The target is phosphoribosyl-dephospho-CoA transferase from Acinetobacter.

Target sequence: MTTFQPHDLLWGMTPELLPNNVSQWVVEAVSEQRPVVVRRAVTNPRNIAVGIRGKQRSHRLALEMPVNAITKCVKPESLIDTDLSQFPHLQGKLAAVNNLMQGFNLSWGYTGSVGFELATGLKTVNENSDIDLLIRAHEPVSKLDAQNILGLLDQLNLKLDVQLQTPQGGVALREWAGTTGNVLLKRNDKAVLVDNPWG

Starting minibinder: LEELLRNRAFRDRLLRTLERVLPEARGEDARDVYLMANLIRNMNHDQDWDESTPAHYESTLEEMVDAMRRILRAVERNPRVRRAFFQ

Structure prediction before any mutation:
């Protein structure tokens, strides 16, 4: 059984699977074989919730696709092994991130525009783009460990945005490291304020 | 207010304002400002949140409205907070 998680990139969407009356940019994205991104939702087991992104920031559409339509999956974690010589505009920044993240002994990967570009080869990242990271935090990450990780990442002087994926959902690393009160936990069913993302 | 919070440009302007206000706020007011700023940052980060899935954030929007009301009361009471807010 293959498990798909939020932020995974999926291929296999076709124009025939799209709802009637979608905007033309959606049909173009699917026809160009751009992947869709797994999003947080509750769906029946035969479908998976996905988001389609186009070339503009406003080009976002939430959809579902049949699980049996999936032909390829790229996980954020697999992107850390990408040959950066093919991405010279990212190479220095991502090498620095790779070197630092290696030392934490955590499962992690690239998401967002960086993840998309690494996975597809399509130029997506610009000078204003954040570098989005995902950490698989099955076991609790203490606030002290979160503060240490964040402090070291901040020394890179990069626009980093880091999410912790807990068994219950996603939480921003900066929020967990910096908050003494409740933090926003993004569950599959809804976003909620909690005192501890691991329960 | 809820309709304005769905607008990204409004959220960006509000976030900048809250960041100016935070150093001038104290106690529970500072906690409210920090909470509101963090909720806006989460909405801005979560590119999955769009108008077709507002239910995902519905309870969060209610808390944002409540926090904003408390922040506005702090603006009314505290000249330093007010000055930072309207800068």
């Amino acid at each position: 059984m293959t498990t798909f998680q939020p932020h995974d990139l999926l291929w296999g969407m076709t124009p025939e699977l799209l709802p009637n009356n979608v905007s033309q940019w959606v049909v173009e994205a699917v026809s160009e074989q751009r992947p869709v991104v797994v999003r947080r939702a509750v769906t029946n087991p035969r479908n998976i919730a996905v988001g389609i992104r186009g070339k503009q920031r406003s080009h976002r559409l939430a959809l579902e696709m049949p699980v049996n339509a999936i032909t390829k999956c790229v996980k954020p974690e697999s992107l850390i092994d990408t040959d950066l010589s093919q991405f010279p505009h990212l190479q220095g920044k991502l090498a620095a991130v790779n070197n630092l993240m290696q030392g934490f002994n955590l499962s992690w990967g690239y998401t967002g525009s960086v993840g998309f570009e690494l996975a597809t080869g399509l130029k997506t990242v610009n000078e204003n783009s954040d570098i989005d990271l995902l950490i698989r935090a099955h076991e609790p990450v203490s606030k002290l460990d979160a503060q240490n990780i964040l402090g070291l990442l901040d020394q890179l002087n990069l626009k980093l945005d880091v999410q912790l994926q807990t068994p219950q959902g996603g939480v921003a690393l900066r929020e967990w490291a910096g908050t003494t009160g409740n933090v926003l936990l993004k569950r599959n069913d809804k976003a909620v304020l909690v005192d501890n993302p691991w329960g | 207010l809820e309709e304005l919070l769905r607008n990204r440009a409004f959220r960006d302007r509000l976030l900048r304002t809250l960041e100016r206000v935070l150093p001038e706020a104290r106690g529970e007011d500072a906690r409210d400002v920090y909470l509101m700023a963090n909720l806006i940052r989460n909405m801005n980060h979560d590119q999955d949140w769009d108008e077709s899935t507002p239910a995902h954030y519905e309870s969060t929007l209610e808390e944002m409205v409540d926090a904003m009301r408390r922040i506005l009361r702090a603006v009314e009471r505290n000249p330093r907070v007010r000055r930072a807010f309207f800068q």

All structures and outcomes described here are computed predictions, not measurements.

The first mutant, L35Q, replaces a leucine in the binder's third helix that rests against target Leu193. Per the model, it probably boosts affinity, and it becomes the best design so far. Glutamine keeps the Leu193 contact, perhaps suiting a partly exposed site. Elsewhere, binder Glu51 and Ser52 gain backbone hydrogen bonds to target Arg40 and Arg39, while some contacts with target Ala191 disappear.

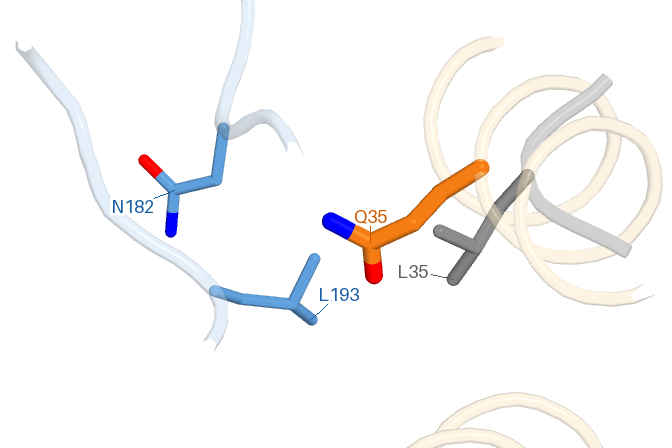
L35Q beside target Asn182 and Leu193, with the old side chain gray, the new one orange and target residues blue. These views use one predicted model apiece and draw its polar contacts as dashes; the text counts only contacts that most of the models share.

R31H changes a third-helix arginine that only grazes target Thr180. The prediction reads as a large loss in affinity, so arginine stays. Histidine grazes the same residue, but the binder shifts, and its His45, Asp48 and Trp49 lose contacts with target Gln163, Arg53 and Gly112. The local contacts do not explain the shift.

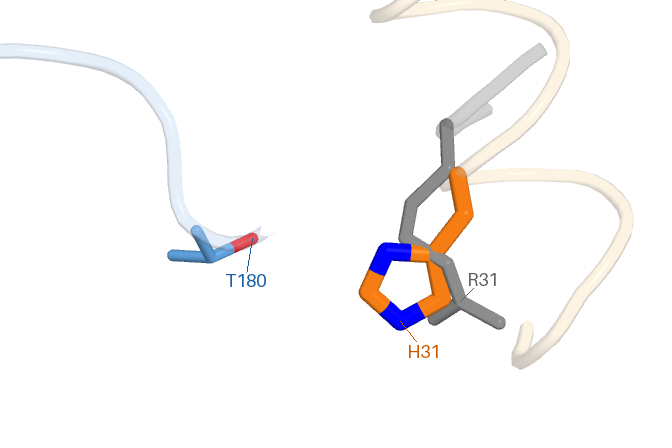
R31H beside target Thr180.

In the fourth helix, A55P replaces an alanine in faint contact with target Asp189 and Lys190. Owing to this substitution, the complex is expected to weaken greatly, and the mutant is set aside. The model cannot place the binder reliably. Proline lacks an amide hydrogen and constrains the backbone, so it may distort the helix.

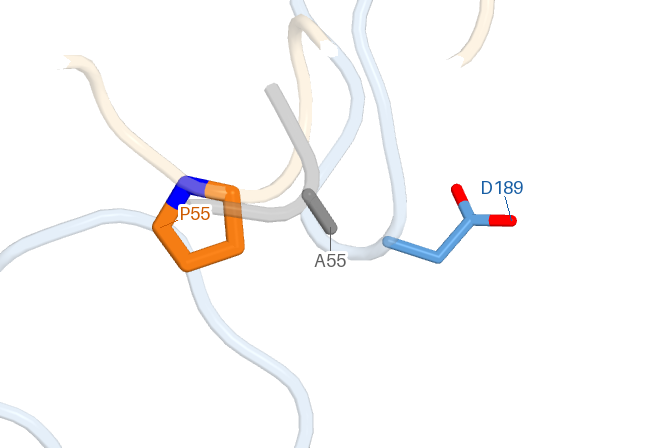
A55P beside target Asp189.

Y34D removes a third-helix aromatic ring that lies against target Gly178 and Thr179. This mutant is predicted to bind more strongly than the best design so far, and takes its place. Aspartate hardly reaches those residues, but binder Asn38 gains a hydrogen bond to target Thr179. Removing the ring may make room for that pairing.

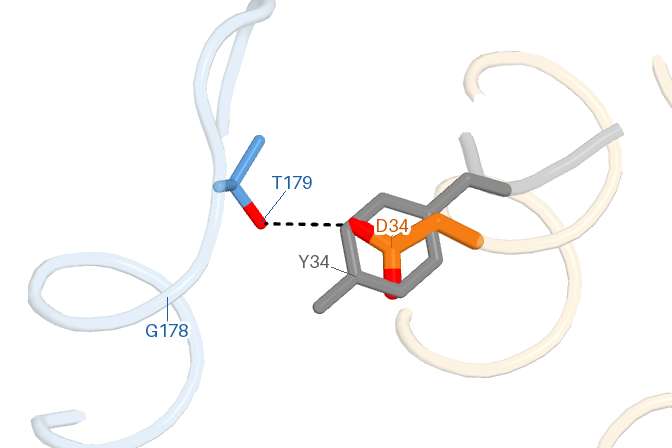
Y34D beside target Gly178 and Thr179.

N42W replaces a third-helix asparagine that hydrogen-bonds to target Glu175 and Lys186 and touches Leu184. In the model, it severely impairs binding and is dropped. Tryptophan lies against target Leu184 and Lys186 but forms neither hydrogen bond. Added surface apparently cannot replace a small amide able both to donate and to accept.

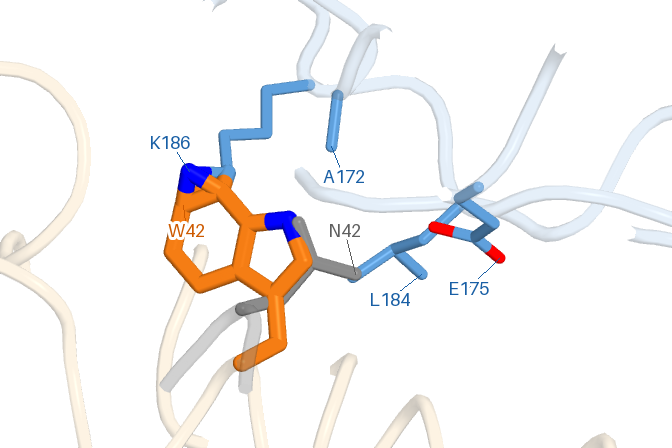
N42W among target Ala172, Glu175, Leu184 and Lys186.

D50G+E63L alters a loop aspartate touching target His7 and a fourth-helix glutamate touching target Leu193. Per the model, the pair probably raises affinity, and both substitutions are carried forward. Binder Gly50 merely brushes target Arg39 and Arg60, while binder Leu63 settles against target Val192 and Leu193. Leucine plausibly suits this nonpolar patch, but neither substitution is tested alone, so the credit cannot be divided.

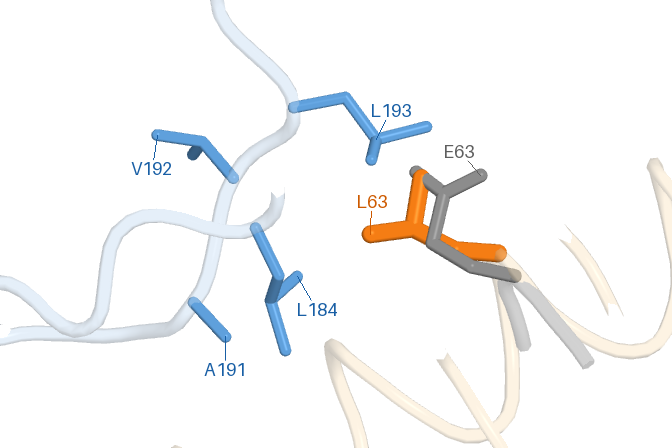
E63L among target Leu184, Ala191, Val192 and Leu193.

S59M changes a fourth-helix serine that sits against target Lys190 and Ala191 and hydrogen-bonds to the latter's backbone. The computed result points to a large loss in affinity, and serine stays. Methionine retains only the Lys190 contact, and binder Leu63 leaves target Val192, though new contacts form elsewhere. A small hydroxyl probably lets this helix approach the target backbone closely.

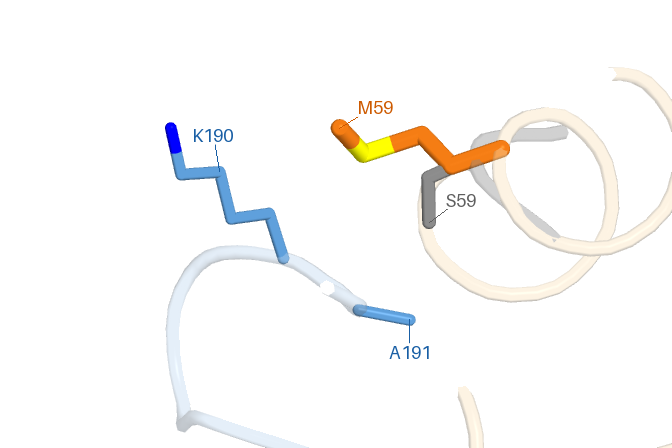
S59M beside target Lys190 and Ala191.

One turn away, H56E replaces a histidine that touches target Arg40, Lys186, Lys190 and Ala191 and hydrogen-bonds to the Arg187 backbone. With this substitution the modelled complex weakens, so histidine is retained. Glutamate forms a salt bridge with target Arg40 and still meets Lys186, but gives up the rest. Even among basic residues, the ring's fit seems worth more than a complementary charge.

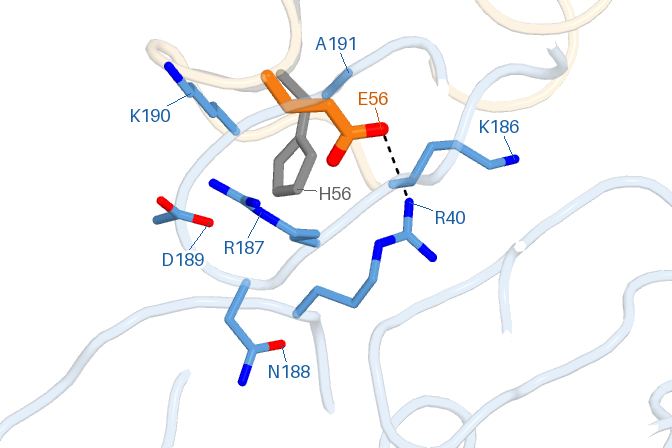
H56E among target Arg40 and residues Lys186 through Ala191.

E51Y changes a loop glutamate hydrogen-bonded to target His7. The mutant is predicted to bind about as strongly as the best design so far, which stands. Tyrosine preserves the hydrogen bond and adds packing against target His7 and Val37. Why the extra contact brings no clear gain is not evident.

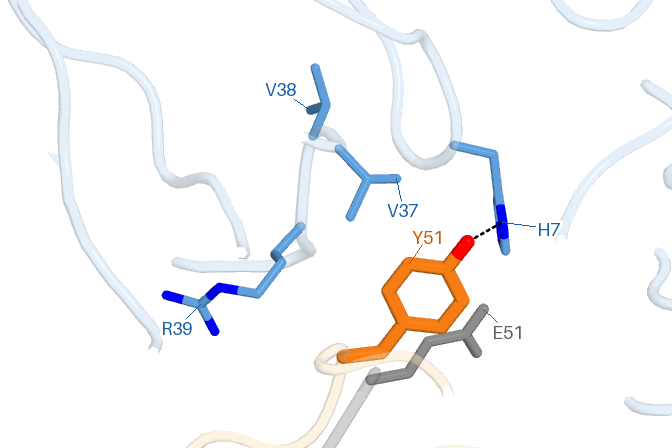
E51Y beside target His7, Val37, Val38 and Arg39.

N38T replaces a third-helix asparagine that leans on target Glu175 and hydrogen-bonds to Thr179. It is expected to impair binding sharply and is not kept. Threonine still meets target Glu175, but both this position and binder Asp34 lose hydrogen bonds to target Thr179. The shorter, branched side chain probably cannot reproduce the amide's reach.

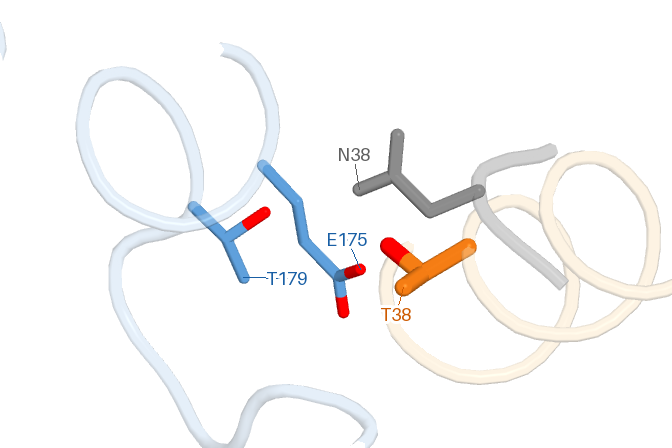
N38T beside target Glu175 and Thr179.

Next along the helix, L39K changes a leucine resting on target Leu184. Per the model, it probably lowers affinity greatly, and leucine stays. No dependable arrangement of the complex emerges, so the new contacts are unknown. A likely cause is the cost of stripping water from a charged group at a nonpolar surface.

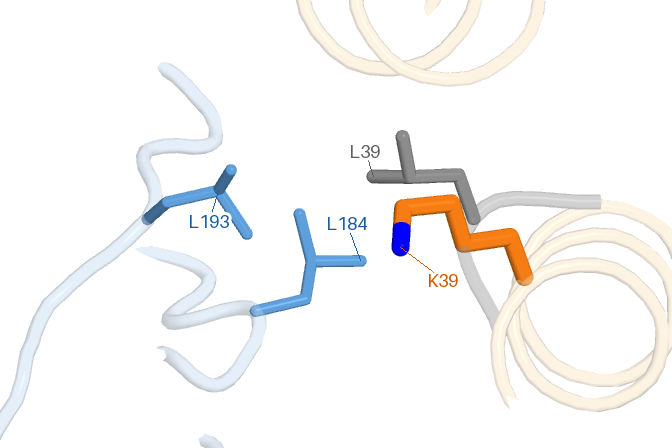
L39K beside target Leu184 and Leu193.

A55F returns to the fourth-helix alanine that skims target Asp189 and Lys190. The prediction suggests a loss in affinity, and the mutant is passed over. Despite its size, phenylalanine makes only a glancing contact with target Asp189. The target seems to offer no pocket here for a large hydrophobic group.

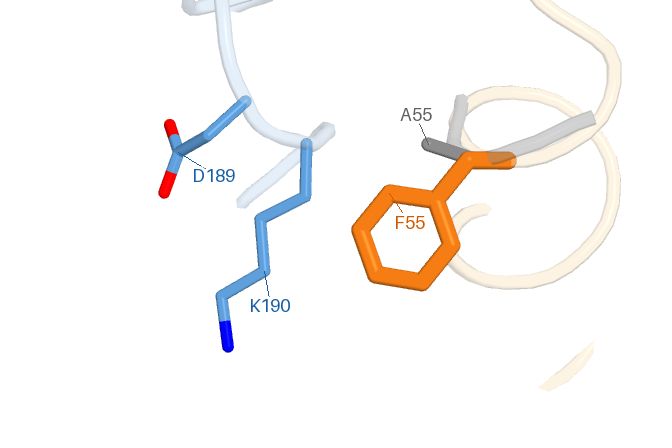
A55F beside target Asp189 and Lys190.

Q35S shortens the third-helix glutamine that lies against target Leu193. Owing to this change, the predicted complex weakens, so glutamine remains. Serine scarcely reaches that leucine, and binder Asp34 loses its hydrogen bond to target Thr179. Taken with L35Q, this suggests that the position benefits from length as well as polarity.

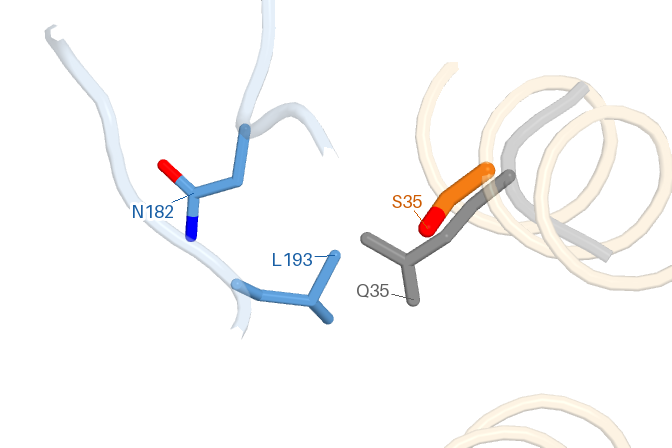
Q35S beside target Asn182 and Leu193.

At the end of the third helix, W49K replaces a tryptophan that touches target Asp132 and makes a backbone hydrogen bond to Arg53. This mutant is computed to bind more strongly than the best design so far, and succeeds it. Lysine forms salt bridges with target Asp130, Asp132 and Asp161, and its backbone bonds to target Arg60 instead. A flexible cation probably complements this acidic cluster better than an indole does.

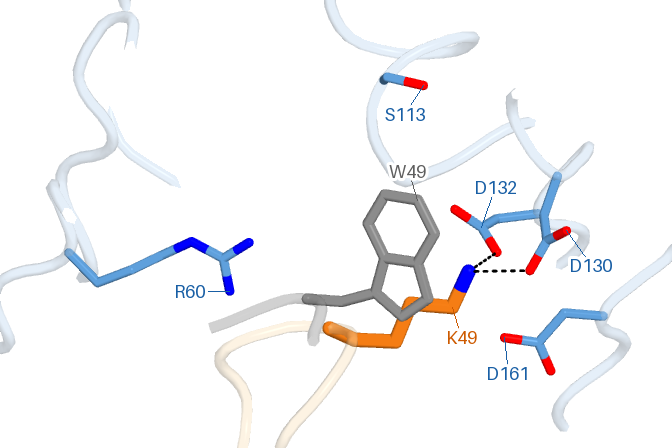
W49K among target Arg60, Ser113, Asp130, Asp132 and Asp161.

L63R changes the fourth-helix leucine seated on target Val192 and Leu193. It is predicted to impair binding severely, and leucine is kept. The model finds no trustworthy placement for the binder. A long, charged side chain is probably a poor match for this nonpolar patch.

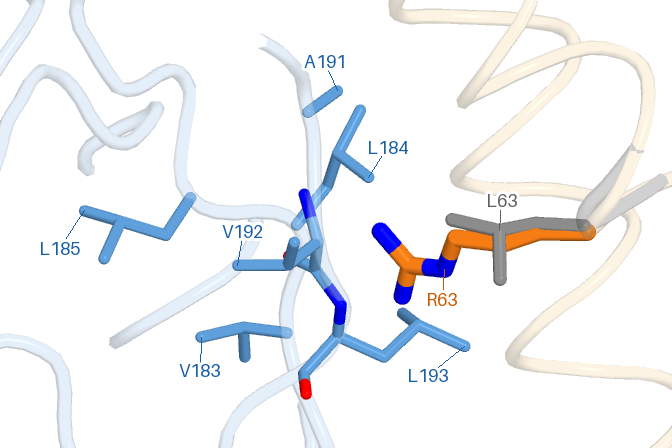
L63R laid onto the earlier design's pose, among target Val183, Leu184, Leu185, Ala191, Val192 and Leu193.

A55G removes the fourth-helix methyl group that lightly contacts target Asp189 and Lys190. Per the model, it probably leaves affinity about the same, and alanine stays. Glycine just brushes those residues and target Ala191. The methyl thus seems to contribute little, and the losses with proline and phenylalanine more likely reflect backbone strain and bulk.

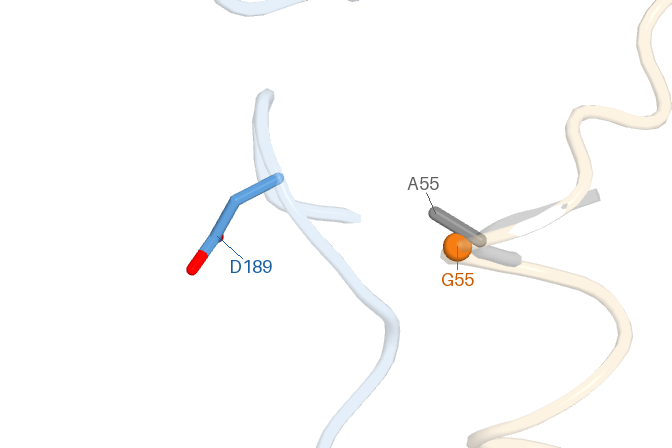
A55G beside target Asp189.

N42K+Q47D alters two third-helix residues: the asparagine that hydrogen-bonds to target Glu175 and Lys186, and a glutamine at the fringe of target Arg60. The prediction reads as a large loss in affinity, and neither substitution is kept. Binder Lys42 still touches target Leu184, but loses the hydrogen bonds and brings positive charge close to target Lys186. Binder Asp47 only grazes target Arg57, while binder Asn38 and Leu39 lose their packing on target Glu175 and Leu184. Disruption at position 42 would agree with N42W, although the paired substitutions cannot be separated.

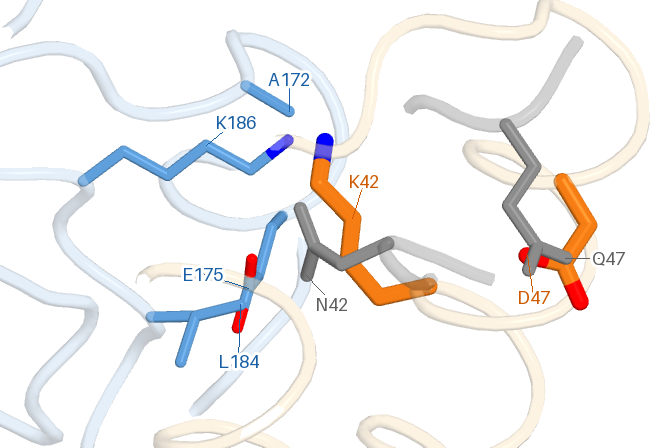
N42K+Q47D, shown with target Ala172, Glu175, Leu184 and Lys186.

The best design overall carries L35Q+Y34D+W49K+D50G+E63L. It ranks far above the starting design in predicted binding, and its interface is modelled with confidence.

Final sequence: LEELLRNRAFRDRLLRTLERVLPEARGEDARDVDQMANLIRNMNHDQDKGESTPAHYESTLELMVDAMRRILRAVERNPRVRRAFFQ

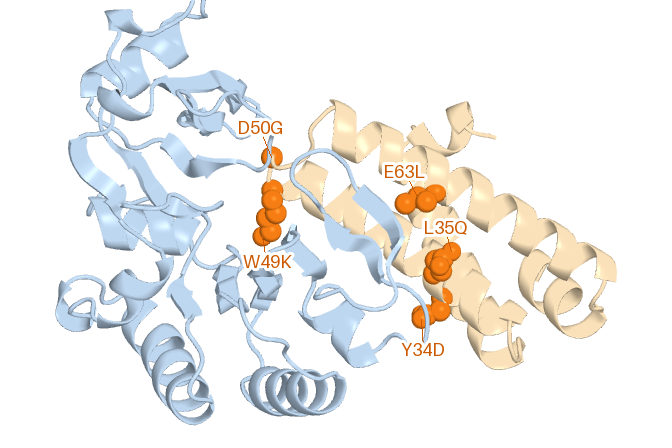
The whole final complex, with the target pale blue, the binder pale orange and side chains that differ from the start as orange spheres.

Against this target, the predictions favor an interface carried by the binder's third and fourth helices, with compact polar side chains where hydrogen bonds form. Binder Asn38 pairs with target Thr179, and binder Asn42 with target Glu175 and Lys186. Binder His56 and Ser59 engage the target backbone at Arg187 and Ala191.

The target's nonpolar patch of Leu184, Val192 and Leu193 is best served by leucines at binder positions 39 and 63, with a long polar glutamine at 35. Its acidic cluster of Asp130, Asp132 and Asp161 favors lysine at binder position 49. Elsewhere on the binder, aspartate is preferred to tyrosine at 34, position 51 accepts glutamate or tyrosine, and 55 accepts alanine or glycine. Glycine at 50 is supported only in combination with leucine at 63.

The predictions argue against positive charge at binder positions 39 and 63, bulky replacements at 42 and 59, shorter side chains at 35 and 38, glutamate at 56, and proline or phenylalanine at 55. They also favor arginine over histidine at 31, even though that position makes little direct contact with the target.